How does a small helical protein grip a surface where nonpolar side chains and the backbone of a strand lie among acidic and basic groups? Covering such a site means displacing water while still finding partners for its polar atoms. The target here is a quinone reductase from the Terrabacteria group, and the binder is a 64-residue minibinder that meets it with two helices.

Target sequence: MSVLPKIAVIIGSVREGRIGDGVGRWVAERLAGEPLEPMLIDLDGHTFPSTMIHHPDVEGFAETIGRADGVIVVTPEYNHSFPGPLKTAIDAVGPQWRAKPVGFVSYGGMAGGLRAVEALRPVFAELHTVTIRETVSLHNPWGPLADADTDYPDAAAEKALHVLTTQLLWWAEALREARAKTPYPA

Starting binder: METAEEYLKRVIKNLTEIRENRLKEAESERRAKDAERDFLVFADLVTERYKKRLKKEIKEEAKQ

Predicted complex (target, then binder):
Amino acid sequence: MSVLPKIAVIIGSVREGRIGDGVGRWVAERLAGEPLEPMLIDLDGHTFPSTMIHHPDVEGFAETIGRADGVIVVTPEYNHSFPGPLKTAIDAVGPQWRAKPVGFVSYGGMAGGLRAVEALRPVFAELHTVTIRETVSLHNPWGPLADADTDYPDAAAEKALHVLTTQLLWWAEALREARAKTPYPA
Amino acid sequence: METAEEYLKRVIKNLTEIRENRLKEAESERRAKDAERDFLVFADLVTERYKKRLKKEIKEEAKQ
């Protein structure tokens, strides 16, 4: 069994693949340099039936979450909240979420996607997760991400992602050990 | 301080080891395909960052 914590990276954006791909790509690249096993989940191109009918994409997603020791959710802010398809994916998985840490990387306009993050915290609390207080928020990233000559995301954003990742890994190891000793009391 | 080349070598080595372990542990064709896809995606992203960092190193050297 691998000693590296397995971290699922959920790219929650839809219909804005250029921008979502940019933030998600940055997060994925930075995580590749950390002491962890990253597992990529790009919701763009996944089908999650709203009727909760069995589907290979749902089964694959649930299995990946089940194997994960922790999760990072990369999400834009849509209409003061998070995207509908992200909620559908979260809802399609049940006990596989329990006793795992969840960290957030968000983006949007002036609020940096933080309203989406705050809307997600009670969802994950319902699922018996621990959400990480530290976040990464990117404000108005569309111009800078499209410009190859900028240093965006900047050094502050990279430090914030490192802090989030370090804290997530601490929780992931602690909770993996706890689950191995005693089944989570649900 | 880690150079662009040192970064690339370190991370590609780690990703390769992760790929091999995931392939050994794969209990289905889907999990094996996920391991290969993830490796290719992450390796491409790391290579893009390597190229960007190398370009900056060349610019800084040229200013001298």
């Amino acid at each position: 069994m691998s000693v590296l914590p397995k971290i699922a990276v959920i790219i929650g954006s839809v219909r804005e693949g250029r921008i979502g791909d940019g933030v998600g790509r940055w997060v994925a690249e930075r995580l590749a340099g950390e002491p962890l096993e990253p597992m990529l989940i790009d919701l763009d191109g996944h089908t999650f039936p709203s009727t909760m009918i069995h589907h290979p994409d749902v089964e694959g997603f649930a299995e990946t979450i089940g194997r994960a020791d922790g999760v990072i959710v990369v999400t834009p802010e849509y209409n003061h909240s998070f995207p509908g398809p992200l909620k559908t994916a979260i809802d399609a998985v049940g006990p596989q979420w329990r006793a795992k840490p969840v960290g957030f990387v968000s983006y949007g306009g002036m609020a940096g996607g933080l309203r989406a993050v705050e809307a997600l915290r009670p969802v994950f609390a319902e699922l018996h997760t621990v959400t990480i207080r530290e976040t990464v928020s990117l404000h108005n990233p569309w111009g800078p991400l499209a410009d190859a000559d900028t240093d965006y995301p900047d050094a502050a954003a990279e430090k914030a992602l490192h802090v989030l990742t370090t804290q997530l890994l601490w929780w992931a190891e602690a909770l993996r050990e706890a689950r191995a000793k005693t089944p989570y009391p649900a | 301080m880690e150079t662009a080349e040192e970064y690339l070598k370190r991370v590609i080595k780690n990703l390769t080891e992760i790929r091999e372990n995931r392939l050994k542990e794969a209990e289905s064709e889907r999990r094996a395909k996920d391991a290969e896809r993830d490796f290719l995606v992450f390796a491409d992203l790391v290579t893009e960052r390597y190229k960007k960092r190398l370009k900056k190193e060349i610019k800084e050297e040229a200013k001298q």

All structures and outcomes here come from computational prediction, and none is measured.

## Variant 1: Arg22Tyr

Arg22Tyr is strongly disfavored by the calculation relative to the start, the first working design. In binder helix 1, Arg22 lies against target Glu37 and forms a salt bridge with it, despite the nearby positive charge of target Arg67. With tyrosine, the binder cannot be placed reliably, plausibly because that charge pairing is lost.

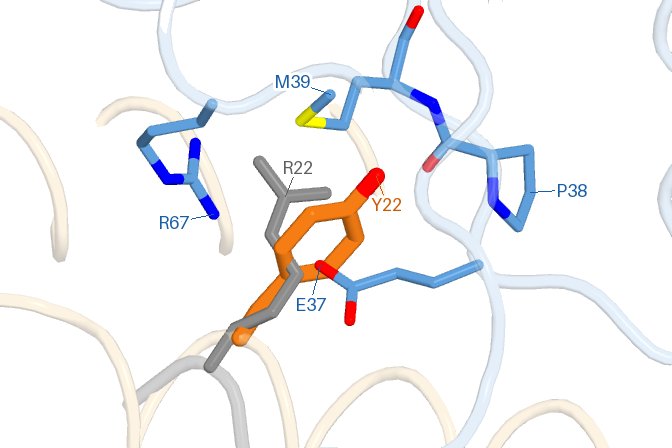
Arg22Tyr overlaid on the earlier design's pose, with the old side chain gray, the new one orange, and target Glu37, Pro38, Met39 and Arg67 blue. These views use one predicted model apiece and draw its polar contacts as dashes; the discussion ignores those that don't recur across predictions.

## Variant 2: Phe42Tyr

The calculation strongly disfavors Phe42Tyr. Phe42, in binder helix 2, rests on a nonpolar patch of target Ala28, Ala32, Pro38 and Leu40. The tyrosine variant has no dependable docked arrangement, suggesting that the patch cannot accommodate the extra length or polarity of a hydroxyl.

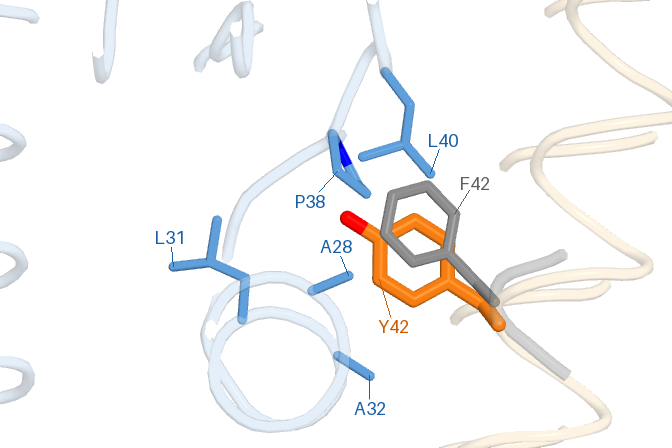
Phe42Tyr with target Ala28, Leu31, Ala32, Pro38 and Leu40.

## Variant 3: Phe42Leu

Phe42Leu is favored by the calculation and enters the working design. Leucine keeps the contacts with target Ala28, Pro38 and Leu40 but gives up Ala32. Binder Val11 also loses contact with target Gly33, and binder Lys52 loses its hydrogen bond to the backbone of target Thr150. These losses do not explain a gain, though a smaller nonpolar side chain may fit the patch more comfortably.

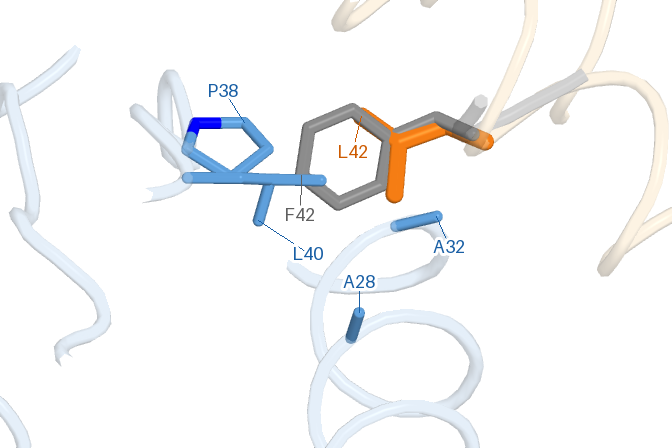
Phe42Leu with target Ala28, Ala32, Pro38 and Leu40.

## Variant 4: Asp44Ala

Asp44Ala leaves the outcome about level and is not kept. Neither side chain at this helix 2 position engages the target consistently. The salt bridge from binder Arg49 to target Glu158 disappears, apparently at little cost.

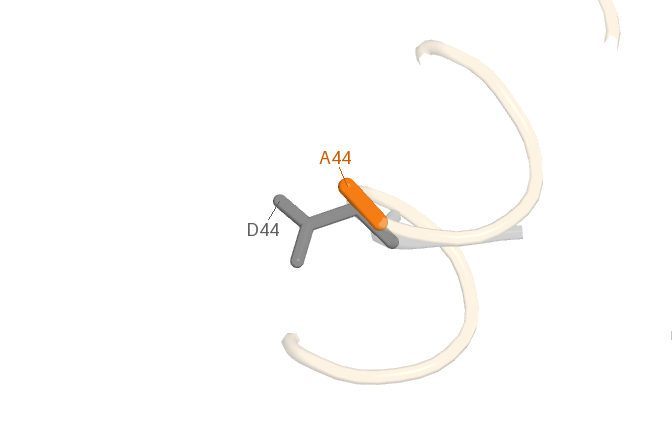
Asp44Ala, with no target residue close enough to draw.

## Variant 5: Glu25Leu

Glu25Leu is disfavored by a wide margin. Glu25, in binder helix 1, only grazes target Lys6, yet the leucine variant yields no trustworthy placement. So slight a contact does not account for so large an effect.

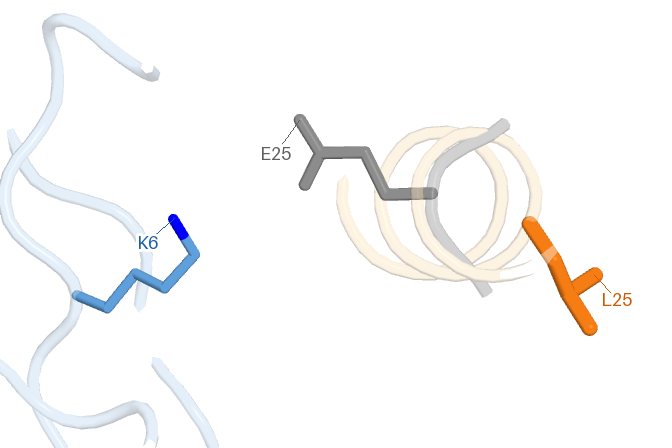
Glu25Leu overlaid on the earlier design's pose, near target Lys6.

## Variant 6: Asp38Ser

The calculation heavily disfavors Asp38Ser. From binder helix 2, Asp38 lies against target Leu40 and hydrogen-bonds to its backbone. Serine merely brushes target Pro38 and is probably too short to replace that bond. Other binder contacts go too: Arg22 with the backbone of target Pro38, Arg30 with target Gly60, and Arg31 with target Arg67, against which it no longer rests.

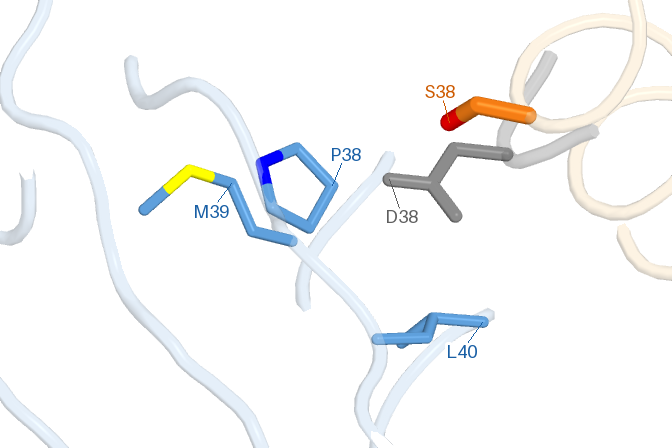
Asp38Ser beside target Pro38, Met39 and Leu40.

## Variant 7: Lys33Glu

Lys33Glu is favored and joins Phe42Leu in the working design. This helix 2 position has no lasting target contact before or after, although binder Val41 now reaches target Ile19. Reversing a charge in a basic stretch of the helix may ease internal repulsion, but the contacts do not establish a cause.

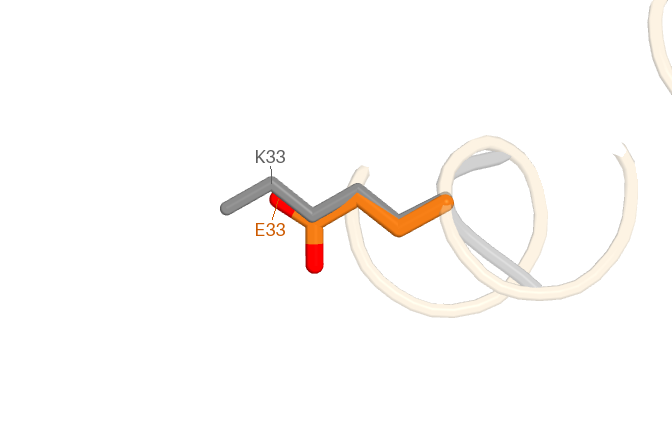
Lys33Glu, with no target residue within drawing range.

## Variant 8: Arg10Gln

Arg10Gln is disfavored by the calculation. Arg10, in binder helix 1, hydrogen-bonds to the backbone of target Gly33, whereas glutamine finds no steady partner. The shorter, neutral side chain probably cannot hold that carbonyl. Binder Val41 also parts from target Ile19.

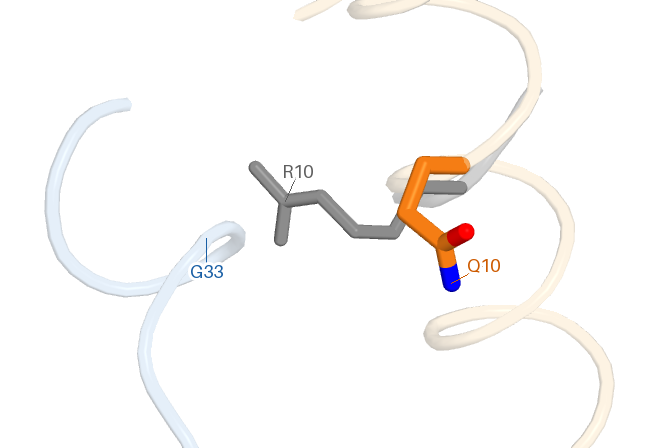
Arg10Gln near target Gly33.

## Variant 9: Asp38Asn

The calculation disfavors Asp38Asn. Asparagine still hydrogen-bonds to the backbone of target Leu40 and adds a bond to that of Pro38, but no longer nestles against Leu40. Binder Arg22, Arg30 and Arg31 lose the same contacts as with serine. The carboxylate may therefore set a local geometry that a neutral amide cannot reproduce.

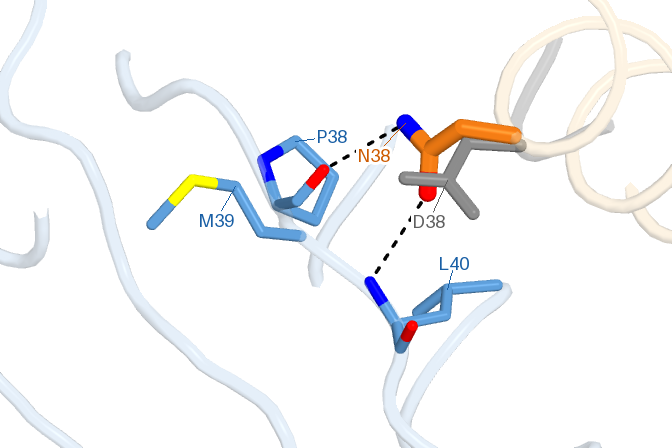
Asp38Asn beside target Pro38, Met39 and Leu40.

## Variant 10: Arg53Met

Arg53Met makes no appreciable difference, so arginine stays. Neither residue at this helix 2 position maintains contact with the target, which fits the indifference to its charge.

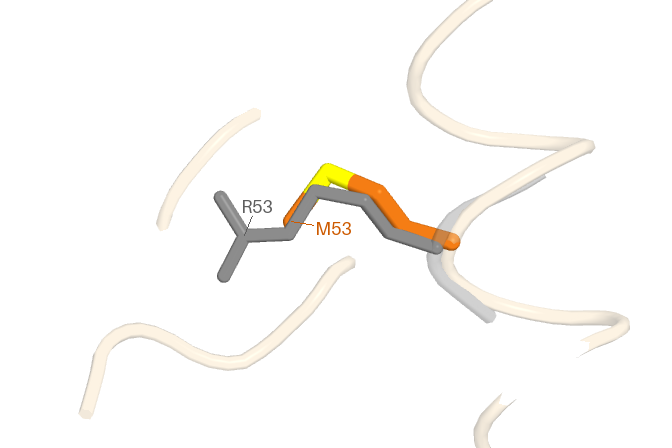
Arg53Met, with no target residue near enough to show.

## Variant 11: Arg30Lys

Arg30Lys is disfavored relative to the working design. Arg30, in binder helix 2, leans on target Gly60. Lysine makes no persistent contact, and binder Val41 loses target Ile19. Since the charge is preserved, arginine's reach or flat guanidinium group is the likelier requirement.

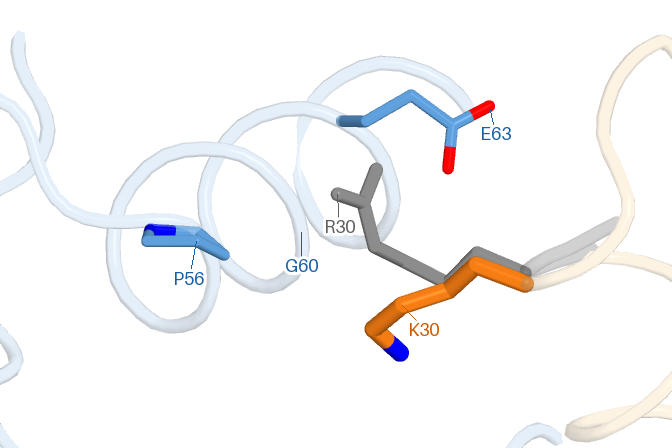
Arg30Lys with target Pro56, Gly60 and Glu63.

## Variant 12: Arg31Glu

The calculation is indifferent to Arg31Glu, which is not carried forward. Arg31, in binder helix 2, forms a salt bridge with target Glu63 while lying against like-charged target Arg67. Glutamate reverses this, pairing with Arg67 and sitting near Glu63, so the effects may cancel. Binder Glu25 gains salt bridges to target Lys6 and Arg67, and binder Val41 loses target Ile19, without a net shift.

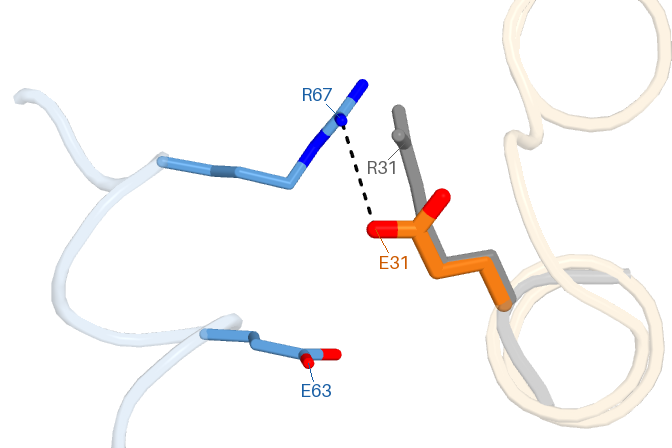
Arg31Glu with target Glu63 and Arg67.

## Variant 13: Lys56Arg

Lys56Arg is neither favored nor disfavored, and lysine remains. Both side chains form a salt bridge from helix 2 to Asp151 in a target loop, so either positive group appears adequate.

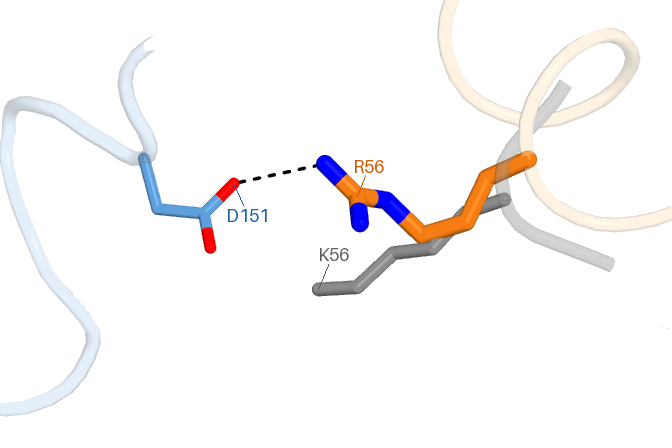
Lys56Arg with target Asp151.

## Variant 14: Leu45Lys

Leu45Lys is strongly disfavored. Leu45, in binder helix 2, sits against target Arg25 and Glu29, and with lysine the prediction finds no convincing complex. Leucine probably covers the hydrocarbon stems of these charged residues, whereas lysine would bring a positive charge close to Arg25.

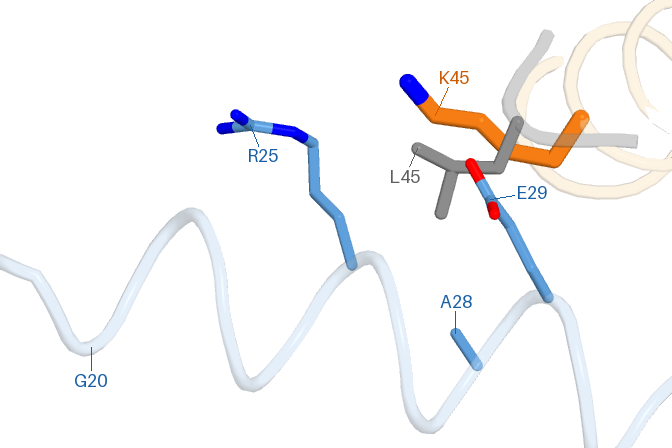
Leu45Lys with target Gly20, Arg25, Ala28 and Glu29.

## Variant 15: Asp38Leu

The calculation sharply disfavors Asp38Leu. Leucine's side chain cannot make aspartate's hydrogen bond to the backbone of target Leu40, and the binder's position becomes uncertain. Taken with serine and asparagine, this suggests that both the reach and the charge of aspartate matter.

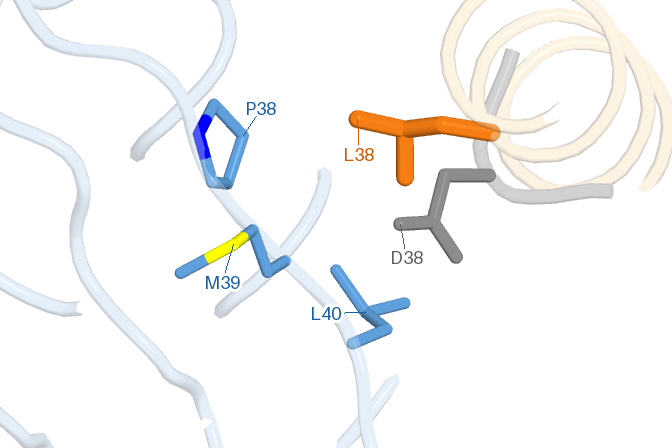
Asp38Leu beside target Pro38, Met39 and Leu40.

## Variant 16: Asn21Val

Asn21Val comes out essentially neutral and is left out. This helix 1 position has no stable target contact with either a polar or a nonpolar side chain.

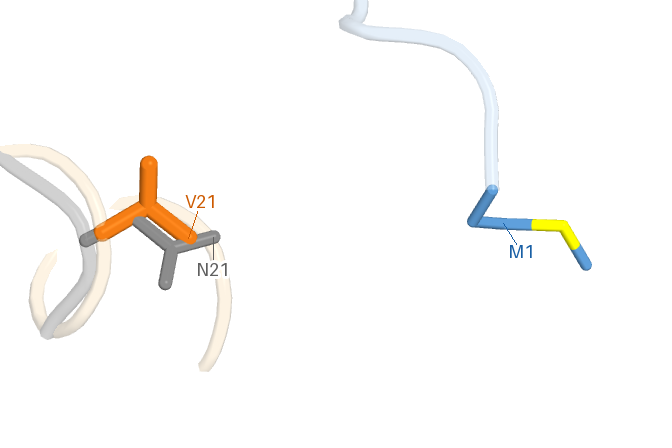
Asn21Val near target Met1.

## Variant 17: Arg22Tyr

Arg22Tyr, now made alongside Phe42Leu and Lys33Glu, is strongly disfavored by the calculation. Here binder Arg22 both pairs with target Glu37 and hydrogen-bonds to the backbone of target Pro38. Tyrosine again leaves the docking unresolved, pointing to a need for arginine's polar interactions in both backgrounds.

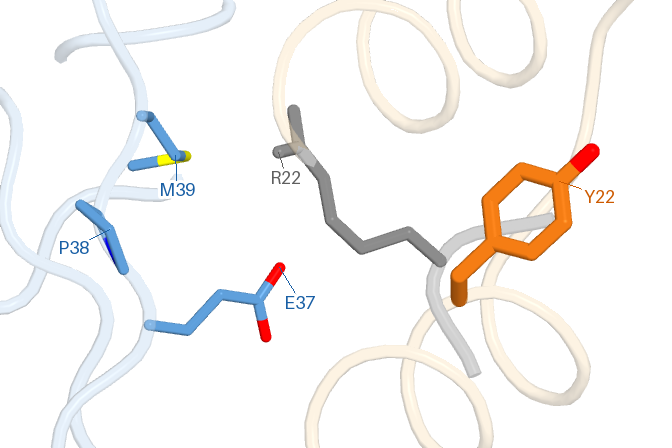
Arg22Tyr with target Glu37, Pro38 and Met39.

## The resulting design

The best design is Phe42Leu + Lys33Glu. The calculation strongly favors it over the start and predicts its interface with confidence.

Final binder: METAEEYLKRVIKNLTEIRENRLKEAESERRAEDAERDFLVLADLVTERYKKRLKKEIKEEAKQ

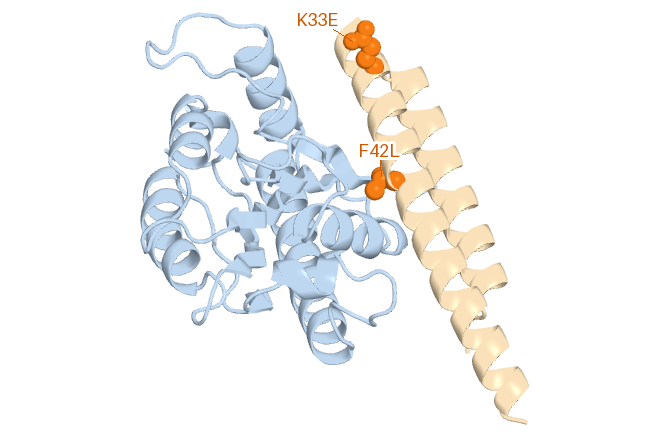
The whole final complex, with the target pale blue, the binder pale orange, and the changed side chains of Phe42Leu + Lys33Glu as orange spheres.

## What this target wants

The predictions favor a binder anchored on the target strand from Glu37 to Leu40. Arginine at binder position 22 pairs with target Glu37, aspartate at 38 bonds to the strand backbone, and leucine at 42 covers the adjacent nonpolar patch better than either aromatic residue tried. Leucine is also preferred to lysine at binder position 45, despite its charged neighbours.

Around this core, the predictions favor binder arginines at 10 and 30, each reaching a target glycine, and glutamate at 25 and 33, for reasons the contacts leave open. Binder position 31 accepts either charge and 56 either lysine or arginine, while 21, 44 and 53 tolerate the changes tried.

On this computed evidence, the binder should avoid tyrosine at 22 or 42, leucine at 25, lysine at 45, shorter side chains at 10 and 30, and replacement of Asp38, even by the similarly shaped asparagine.